Interviewer: The target is an archaeal Sm domain-containing protein: MRPLTLLMKSVGSNVRLKLKDNSIYVGRLIECDEHMNVILQNAQEIIDEEKRIGYGKIFIRGNNILYIIISPGK

The starting nanobody, numbered sequentially along its chain, is: QVQLVETGGGLVQAGGSLRLSCAASGNSFRIYIMGWFRQAPGKQRELVAAIVPVGGADYADSVKGRFTISRDNTKGSVYLQMNSLKPEDTAVYYCAAMNIAGDKIKVNYWGRGTQVTVSS

Modelled complex:
Amino acid sequence: MRPLTLLMKSVGSNVRLKLKDNSIYVGRLIECDEHMNVILQNAQEIIDEEKRIGYGKIFIRGNNILYIIISPGK
Amino acid sequence: QVQLVETGGGLVQAGGSLRLSCAASGNSFRIYIMGWFRQAPGKQRELVAAIVPVGGADYADSVKGRFTISRDNTKGSVYLQMNSLKPEDTAVYYCAAMNIAGDKIKVNYWGRGTQVTVSS
Repeated sequence: MRPLTLLMKSVGSNVRLKLKDNSIYVGRLIECDEHMNVILQNAQEIIDEEKRIGYGKIFIRGNNILYIIISPGK
Repeated sequence: QVQLVETGGGLVQAGGSLRLSCAASGNSFRIYIMGWFRQAPGKQRELVAAIVPVGGADYADSVKGRFTISRDNTKGSVYLQMNSLKPEDTAVYYCAAMNIAGDKIKVNYWGRGTQVTVSS
């Protein structure tokens, strides 16, 4: 059982990604590939409790991802 | 802090069925991939079923078609329906809460386990 398979079954869900540079992104997972590269829709970078930067649709390389938290949709 | 408590283990004859339950105490159950691991005597612990928060599930080849994992995000419960049991399914079964970390699965919390014994 592979992490990629579970990630693919989570397309449509909101996710929270922590990257290796400690940045945090949230958004709706709309695509992922065999290298765990992902596309998020309605993406925001969480800077701190009071500040977020909106990016809309972004691509994040799998090798930059430290961990992924998957939430139930909506 | 999440605590996981398994119930439903026991002794059953080959061909029979059991339903395991896992109750999560704590408040963050819904954000985890939930899974069932098993460990037979002399073997390594193996992941046999996993379910993502939105309900998509995956299984080890050895249990596909016989086991069904499900979750109730409102109650904080995870279930494993085990049908057509074989002696090879004899193991301690552990509920687990986990996330994807890099290209691997990371278990954040383990249950204490419940014994399942399938007699010939």

Designer: Every structure and every effect on binding here is computed rather than measured.

Interviewer: Are the binder mutations Ala57Asp, Tyr59Trp, Ile100Leu and Lys104Met predicted to strengthen its hold?

Designer: No, predicted binding weakens. Beforehand, Ile100 in CDR3 nestles against target Pro3, Leu7 and Ile68, and Ala57 in CDR2 makes a backbone hydrogen bond to target Lys9. The mutant has no reliable pose, so the cause is unclear.

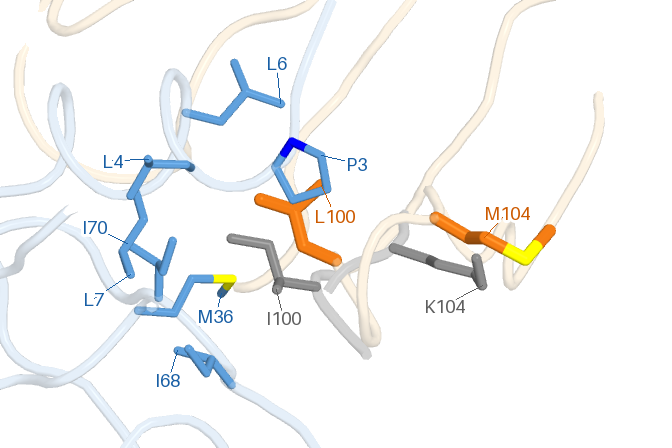
Ile100Leu and Lys104Met overlaid on the earlier pose, old side chains gray and new orange, with target residues including Pro3, Leu7 and Ile68 in blue. The close-ups each come from a single predicted structure, whose polar contacts are dashed; a bond that most other predictions lack is treated as absent in the text.

Interviewer: Do Pro53Leu, Asn99Ser, Ile100Gln and Ile105Gly leave predicted binding intact?

Designer: No, they impair it in the model, and the binder's placement becomes uncertain. Its CDR3 isoleucines normally cover Pro3, Leu6 and Leu7 on the target helix, a greasy patch that polar glutamine and tiny glycine may suit poorly.

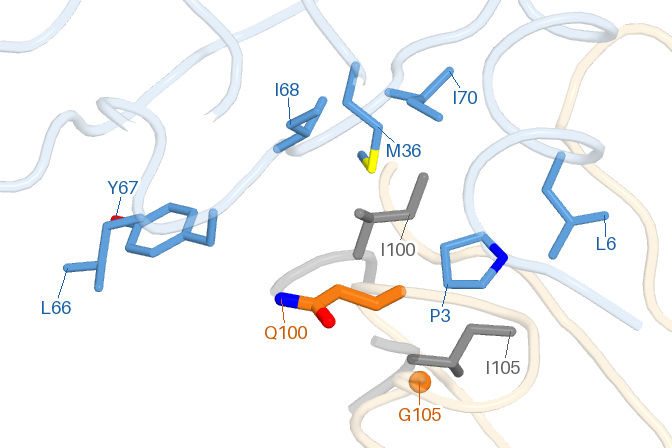
Ile100Gln and Ile105Gly overlaid on the earlier pose, near target Pro3, Leu6 and Ile68.

Interviewer: Is the binder expected to be worse after Ala50Val, Ala57Val and Asn99Ile?

Designer: Yes, it is predicted to bind worse. Ala50 in CDR2 rests against target Met1 and Leu6, where a branched side chain might be crowded, though there is no dependable pose to check.

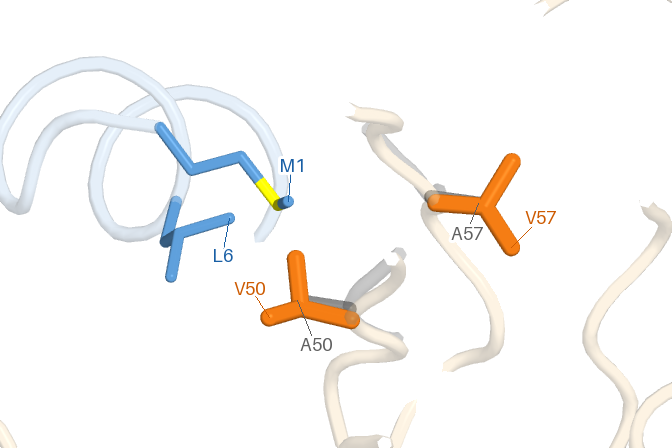
Ala50Val and Ala57Val, with target Met1 and Leu6.

Interviewer: Do Pro53Val, Tyr59Trp and Ile100Thr tighten the modelled grip?

Designer: No, the modelled grip loosens, with no clear pose. Pro53 in CDR2 originally meets target Ile70 and Pro72. Losing that rigid ring could hurt, as could a hydroxyl in the nonpolar surroundings of binder position 100.

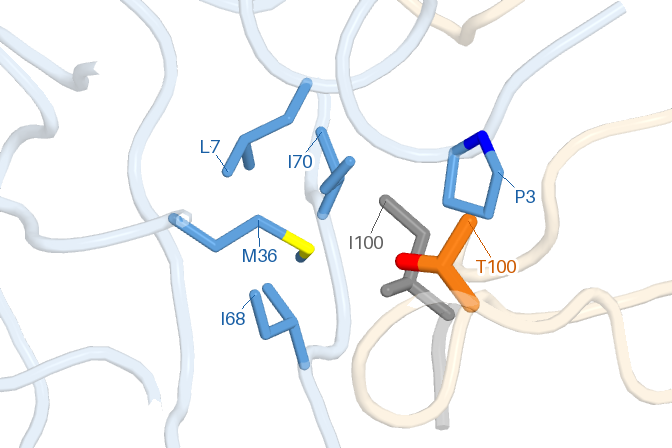
Ile100Thr overlaid on the earlier pose, near target Pro3, Leu7 and Ile68.

Interviewer: Does computed binding hold up under Ile31Phe, Ala50Ile, Val54Gln and Tyr59Val?

Designer: No, computed binding suffers. Ile31 in CDR1 lies against target Ile69, while Val54 and Tyr59 in CDR2 only graze the target. Enlarging binder positions 31 and 50 may spoil the fit, but the new contacts are unresolved.

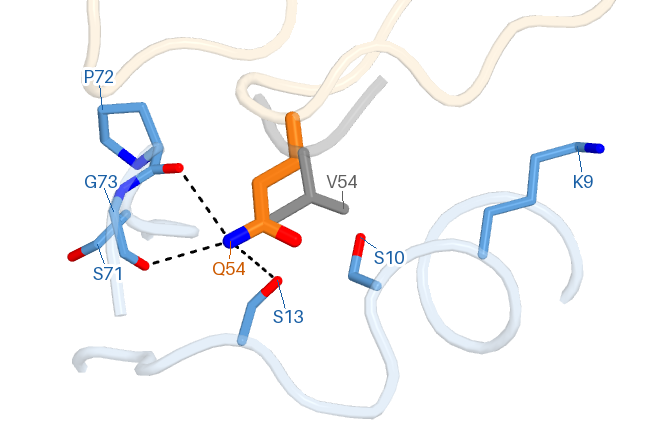
Val54Gln, with target Lys9, Ser10, Ser13 and Pro72.

Interviewer: Is Ala57Ser alone predicted to make a worse binder?

Designer: No, predicted binding is about the same, and alanine stays. The CDR2 backbone hydrogen bond to target Lys9 fades to a glancing contact, suggesting that this bond contributes little.

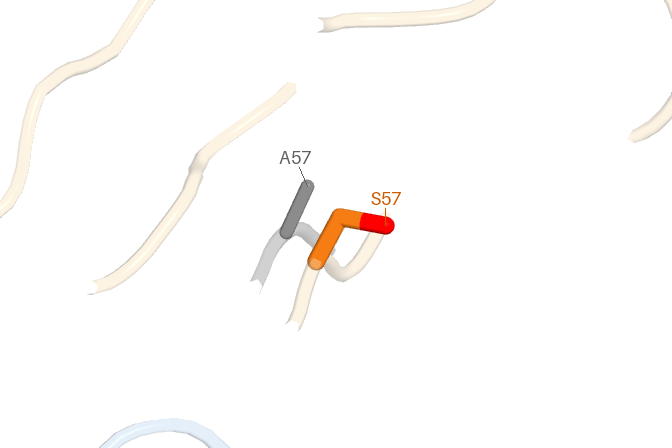
Ala57Ser, with no target residue close enough to draw.

Interviewer: Should we expect a stronger hold from Arg30His, Ile33Trp and Ile100Val?

Designer: No, a weaker one is expected, and the mutant cannot be placed confidently. In CDR1, Arg30 originally touches target Pro72, and Ile33 meets target Leu6 and Ile70. Tryptophan may be too bulky there, and valine too short at binder position 100.

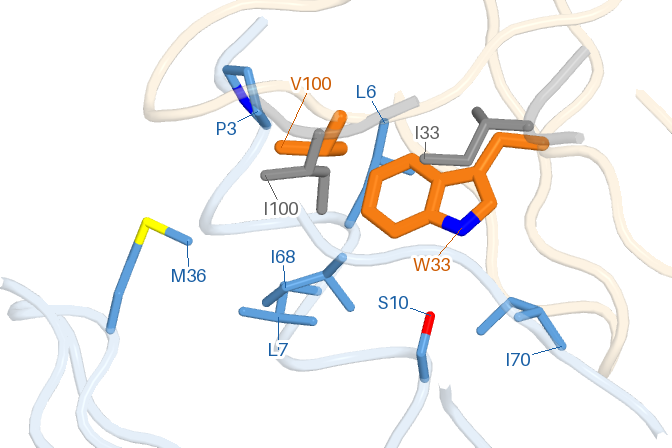
Ile100Val and Ile33Trp, with target Leu6, Leu7, Ile68 and Ile70.

Interviewer: Do Ala101Tyr, Asp103Asn and Ile105Leu, all in CDR3, preserve predicted binding?

Designer: Yes, the prediction improves, making this the best design so far. Tyr101 settles against target Leu66 and Tyr67, which alanine only brushes, plausibly burying more nonpolar surface. Leu105 keeps the contacts with target Pro3 and Leu6, and Asn103 stays peripheral, while binder Ala50 loses target Met1. All three mutations carry forward.

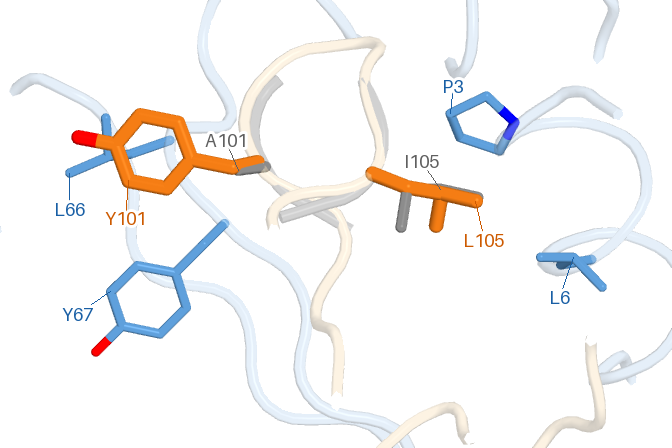
Ile105Leu and Ala101Tyr, with target Pro3, Leu6, Leu66 and Tyr67.

Interviewer: Is that design modelled to bind worse with Arg30Asp, Met34Ile, Ala57Asp and Asn99Gln?

Designer: No, it binds better in the model, so all four are kept. The contacts hardly explain why. In CDR1, Asp30 still meets target Pro72 and position 34 still lacks a stable contact. Binder Asp57 retains the backbone bond to target Lys9, and Gln99 in CDR3 remains marginal. A negative charge near that lysine might help.

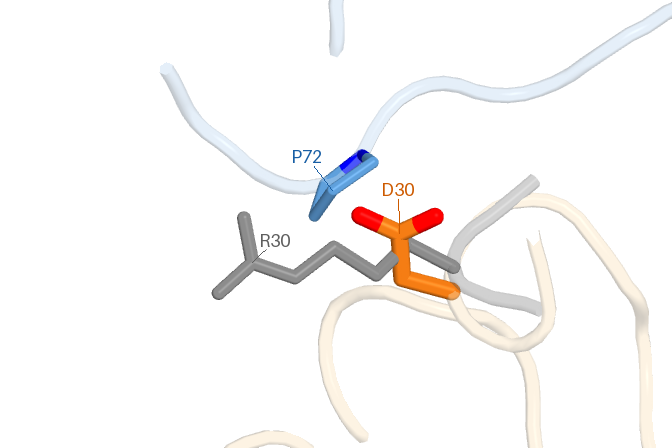
Arg30Asp, with target Pro72.

Interviewer: Do Asp30Trp, Val52Thr and Ile100Ala strengthen computed binding?

Designer: No, computed binding gets far weaker. Binder Ala100 keeps its backbone bond to target Ile68 but no longer packs against that residue or Leu7, probably leaving a hollow. Binder Ile31 also loses target Ile69. New contacts, including binder Thr52 against target Ile70 and a salt bridge from binder Asp57 to target Lys9, do not compensate.

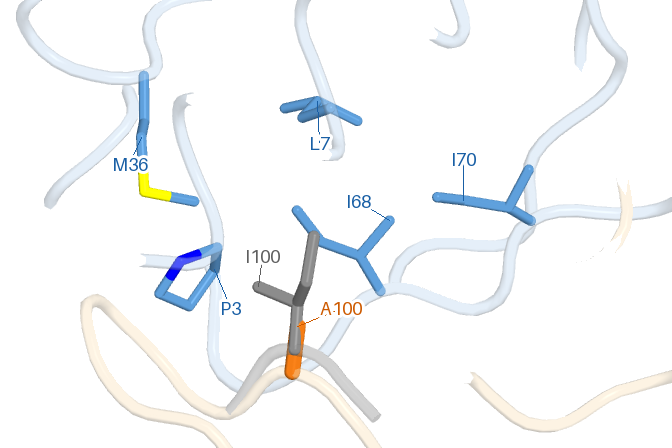
Ile100Ala, with target Pro3, Leu7 and Ile68.

Interviewer: Does Lys104Ser leave predicted binding intact?

Designer: Yes, the prediction is essentially untouched, and lysine stays. Either CDR3 side chain merely skims target Pro3, so the positive charge seems dispensable.

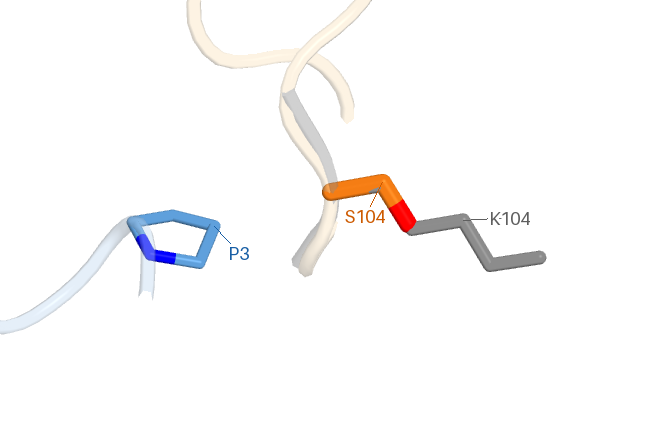
Lys104Ser, with target Pro3.

Interviewer: Is Asn108His expected to bind worse than the best design so far?

Designer: No, it is expected to bind better, and histidine is kept. Neither residue at this CDR3 position touches the target consistently, so the contacts leave the gain unexplained.

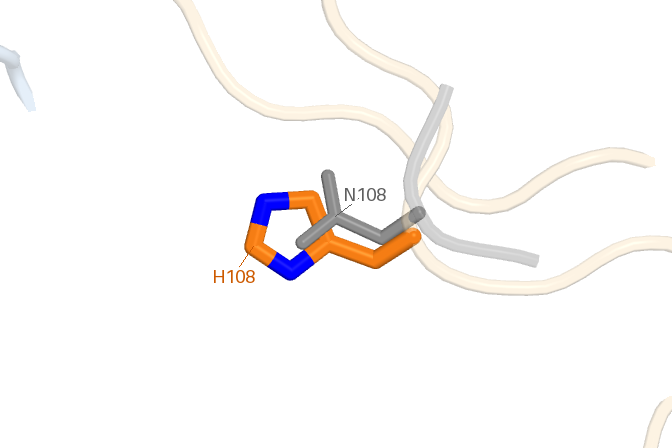
Asn108His, with no target residue close enough to draw.

Interviewer: Do Pro53Leu, Gly56Ser and Ile100Val firm up the modelled hold?

Designer: No, modelled binding is much weaker. Ser56 in CDR2 gains a hydrogen bond to the backbone of target Lys9, but binder Val100 loses target Leu7, Leu53 loses target Ile70, and Ala50 loses target Leu6. One polar bond apparently cannot replace that hydrophobic packing.

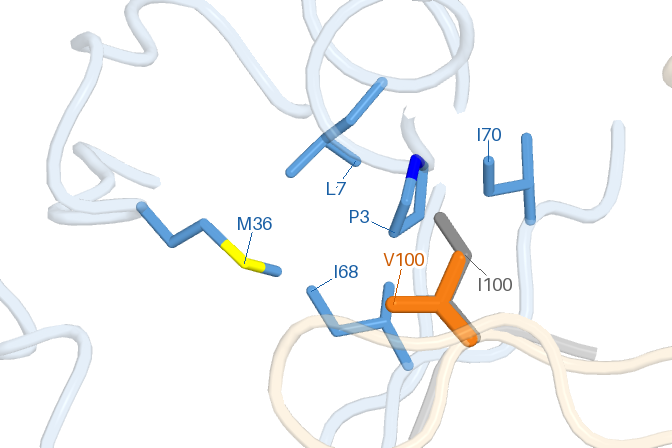
Ile100Val, with target Pro3, Leu7 and Ile68.

Interviewer: Does predicted binding withstand Val52Leu, Asp58Thr, Gly102Val and Leu105Val?

Designer: No, the prediction is severely impaired, with no trustworthy pose. All four sites start in contact: Val52 and Leu105 with target Leu6, Asp58 with target Met1 and Thr5, and Gly102 backbone to backbone with target Leu66. Valine might resist a CDR3 conformation that glycine allows, but its effect isn't isolated.

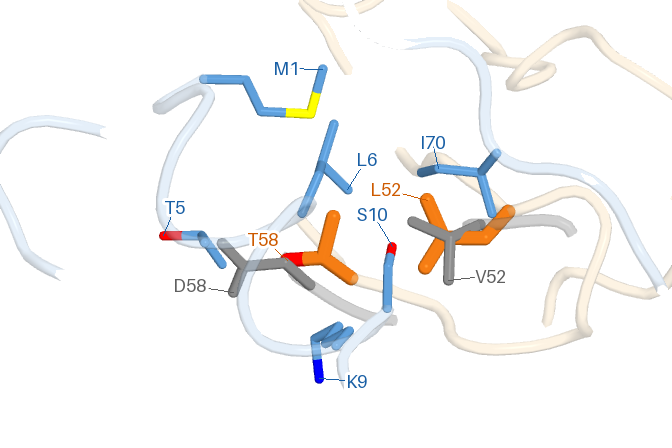
Val52Leu and Asp58Thr, with target Met1, Thr5 and Leu6.

Interviewer: Is the binder predicted to be worse after Asp30Leu, Gly56Ser, Asp57Gly and Gln99Arg?

Designer: Yes, predicted binding is worse. Binder Arg99 gains packing against target Ile69, and Ser56 against target Lys9, but Leu30 slips off target Pro72. Removing two acids and adding arginine also makes the binder more positive, which may be unfavorable near the target lysine.

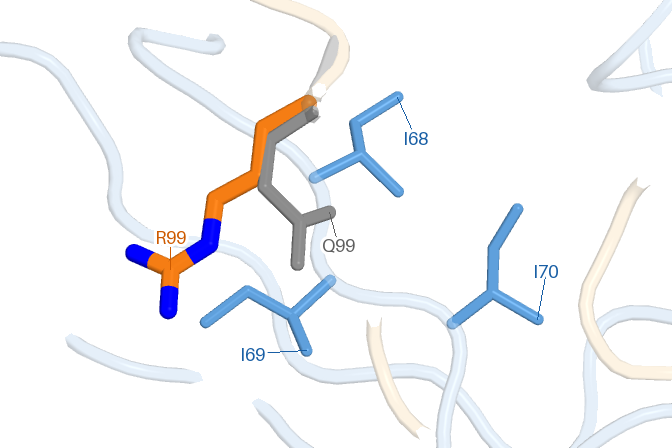
Gln99Arg, with target Ile68, Ile69 and Ile70.

Interviewer: Do Asp30Phe, Val52Phe, Val54Leu and Asp58Gln improve the computed grip?

Designer: No, computed binding falls sharply, and the pose is undetermined. Val52 in CDR2 sits against target Leu6, where an aromatic ring may not fit. Adding hydrophobic bulk does not seem sufficient in itself.

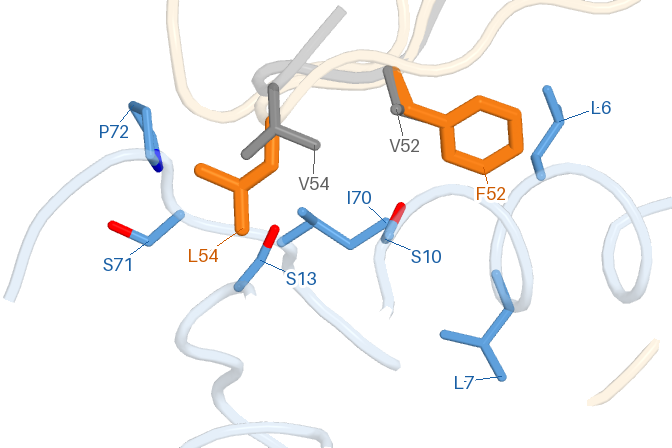
Val54Leu and Val52Phe overlaid on the earlier pose, near target Leu6, Ser10, Ile70 and Pro72.

Interviewer: Is modelled binding preserved with Asp30Ser, Ile31Ala, Pro53Ser and Ile100Pro?

Designer: No, it is far worse in the model, which finds no convincing placement. The original side chains cover target Ile68, Ile69, Ile70 and Pro72, and the replacements offer less surface. Proline also lacks an amide hydrogen, which could disrupt backbone pairing with target Ile68.

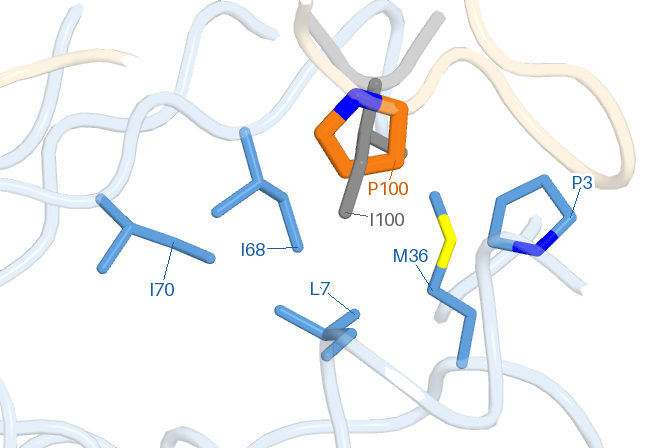
Ile100Pro, with target Pro3, Leu7 and Ile68.

Interviewer: Does the reversion Leu105Ile give a worse predicted binder?

Designer: Yes, it is predicted to bind worse. In CDR3, leucine reaches target Pro3 and Leu6, whereas isoleucine keeps only Pro3. Isoleucine reaches both in the starting design, so the effect of its branching may depend on the surrounding residues.

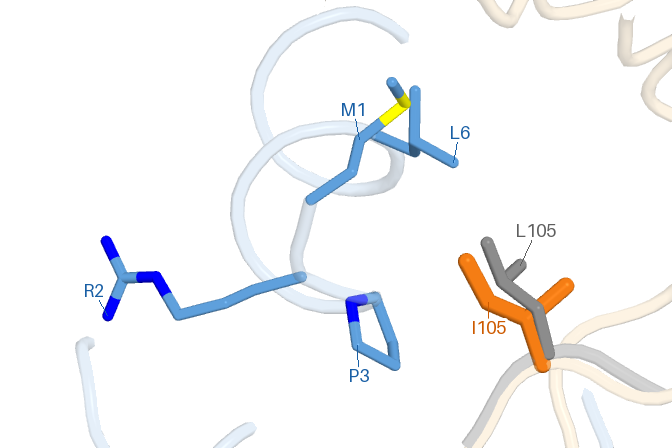
Leu105Ile, with target Pro3 and Leu6.

Interviewer: Is Lys104Met expected to strengthen the hold?

Designer: No, expected binding gets weaker. Both CDR3 side chains only graze target Pro3, so the contacts offer no explanation. Since serine is tolerated here, lost charge alone is an unlikely cause.

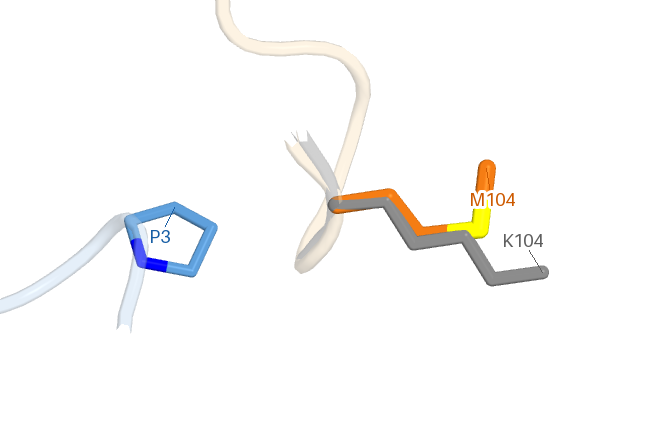
Lys104Met, with target Pro3.

Interviewer: Which design is best overall?

Designer: The one carrying Arg30Asp, Met34Ile, Ala57Asp, Asn99Gln, Ala101Tyr, Asp103Asn, Ile105Leu and Asn108His. It is predicted to bind far better than the starting nanobody, with moderate confidence in its interface. Its sequence is: QVQLVETGGGLVQAGGSLRLSCAASGNSFDIYIIGWFRQAPGKQRELVAAIVPVGGDDYADSVKGRFTISRDNTKGSVYLQMNSLKPEDTAVYYCAAMQIYGNKLKVHYWGRGTQVTVSS

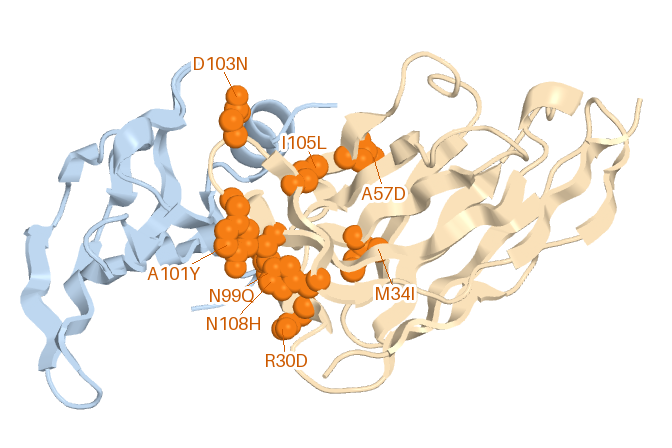
The final complex, target pale blue and binder pale orange, with side chains that differ from the start as orange spheres.

Interviewer: What does this target want from a binder?

Designer: The predictions favor closely fitted hydrophobic side chains over its helix and strand. In CDR3, that means Ile100 against target Pro3, Leu7 and Ile68, Leu105 against target Pro3 and Leu6, and probably an aromatic at 101 against target Tyr67. Binder Ile100 and Gly102 also pair with the backbone of target Ile68 and Leu66. Binder Ile31, Ile33, Leu47, Ala50, Val52 and Pro53 complete the nonpolar face, alongside aspartates at 30, 57 and 58, and His108 is favored without a clear contact.

The predictions discourage shortening binder position 100 or making it polar, enlarging 50 or 52, and replacing Pro53, although those lessons come from combined mutations. Single mutations argue against isoleucine at 105 and methionine at 104.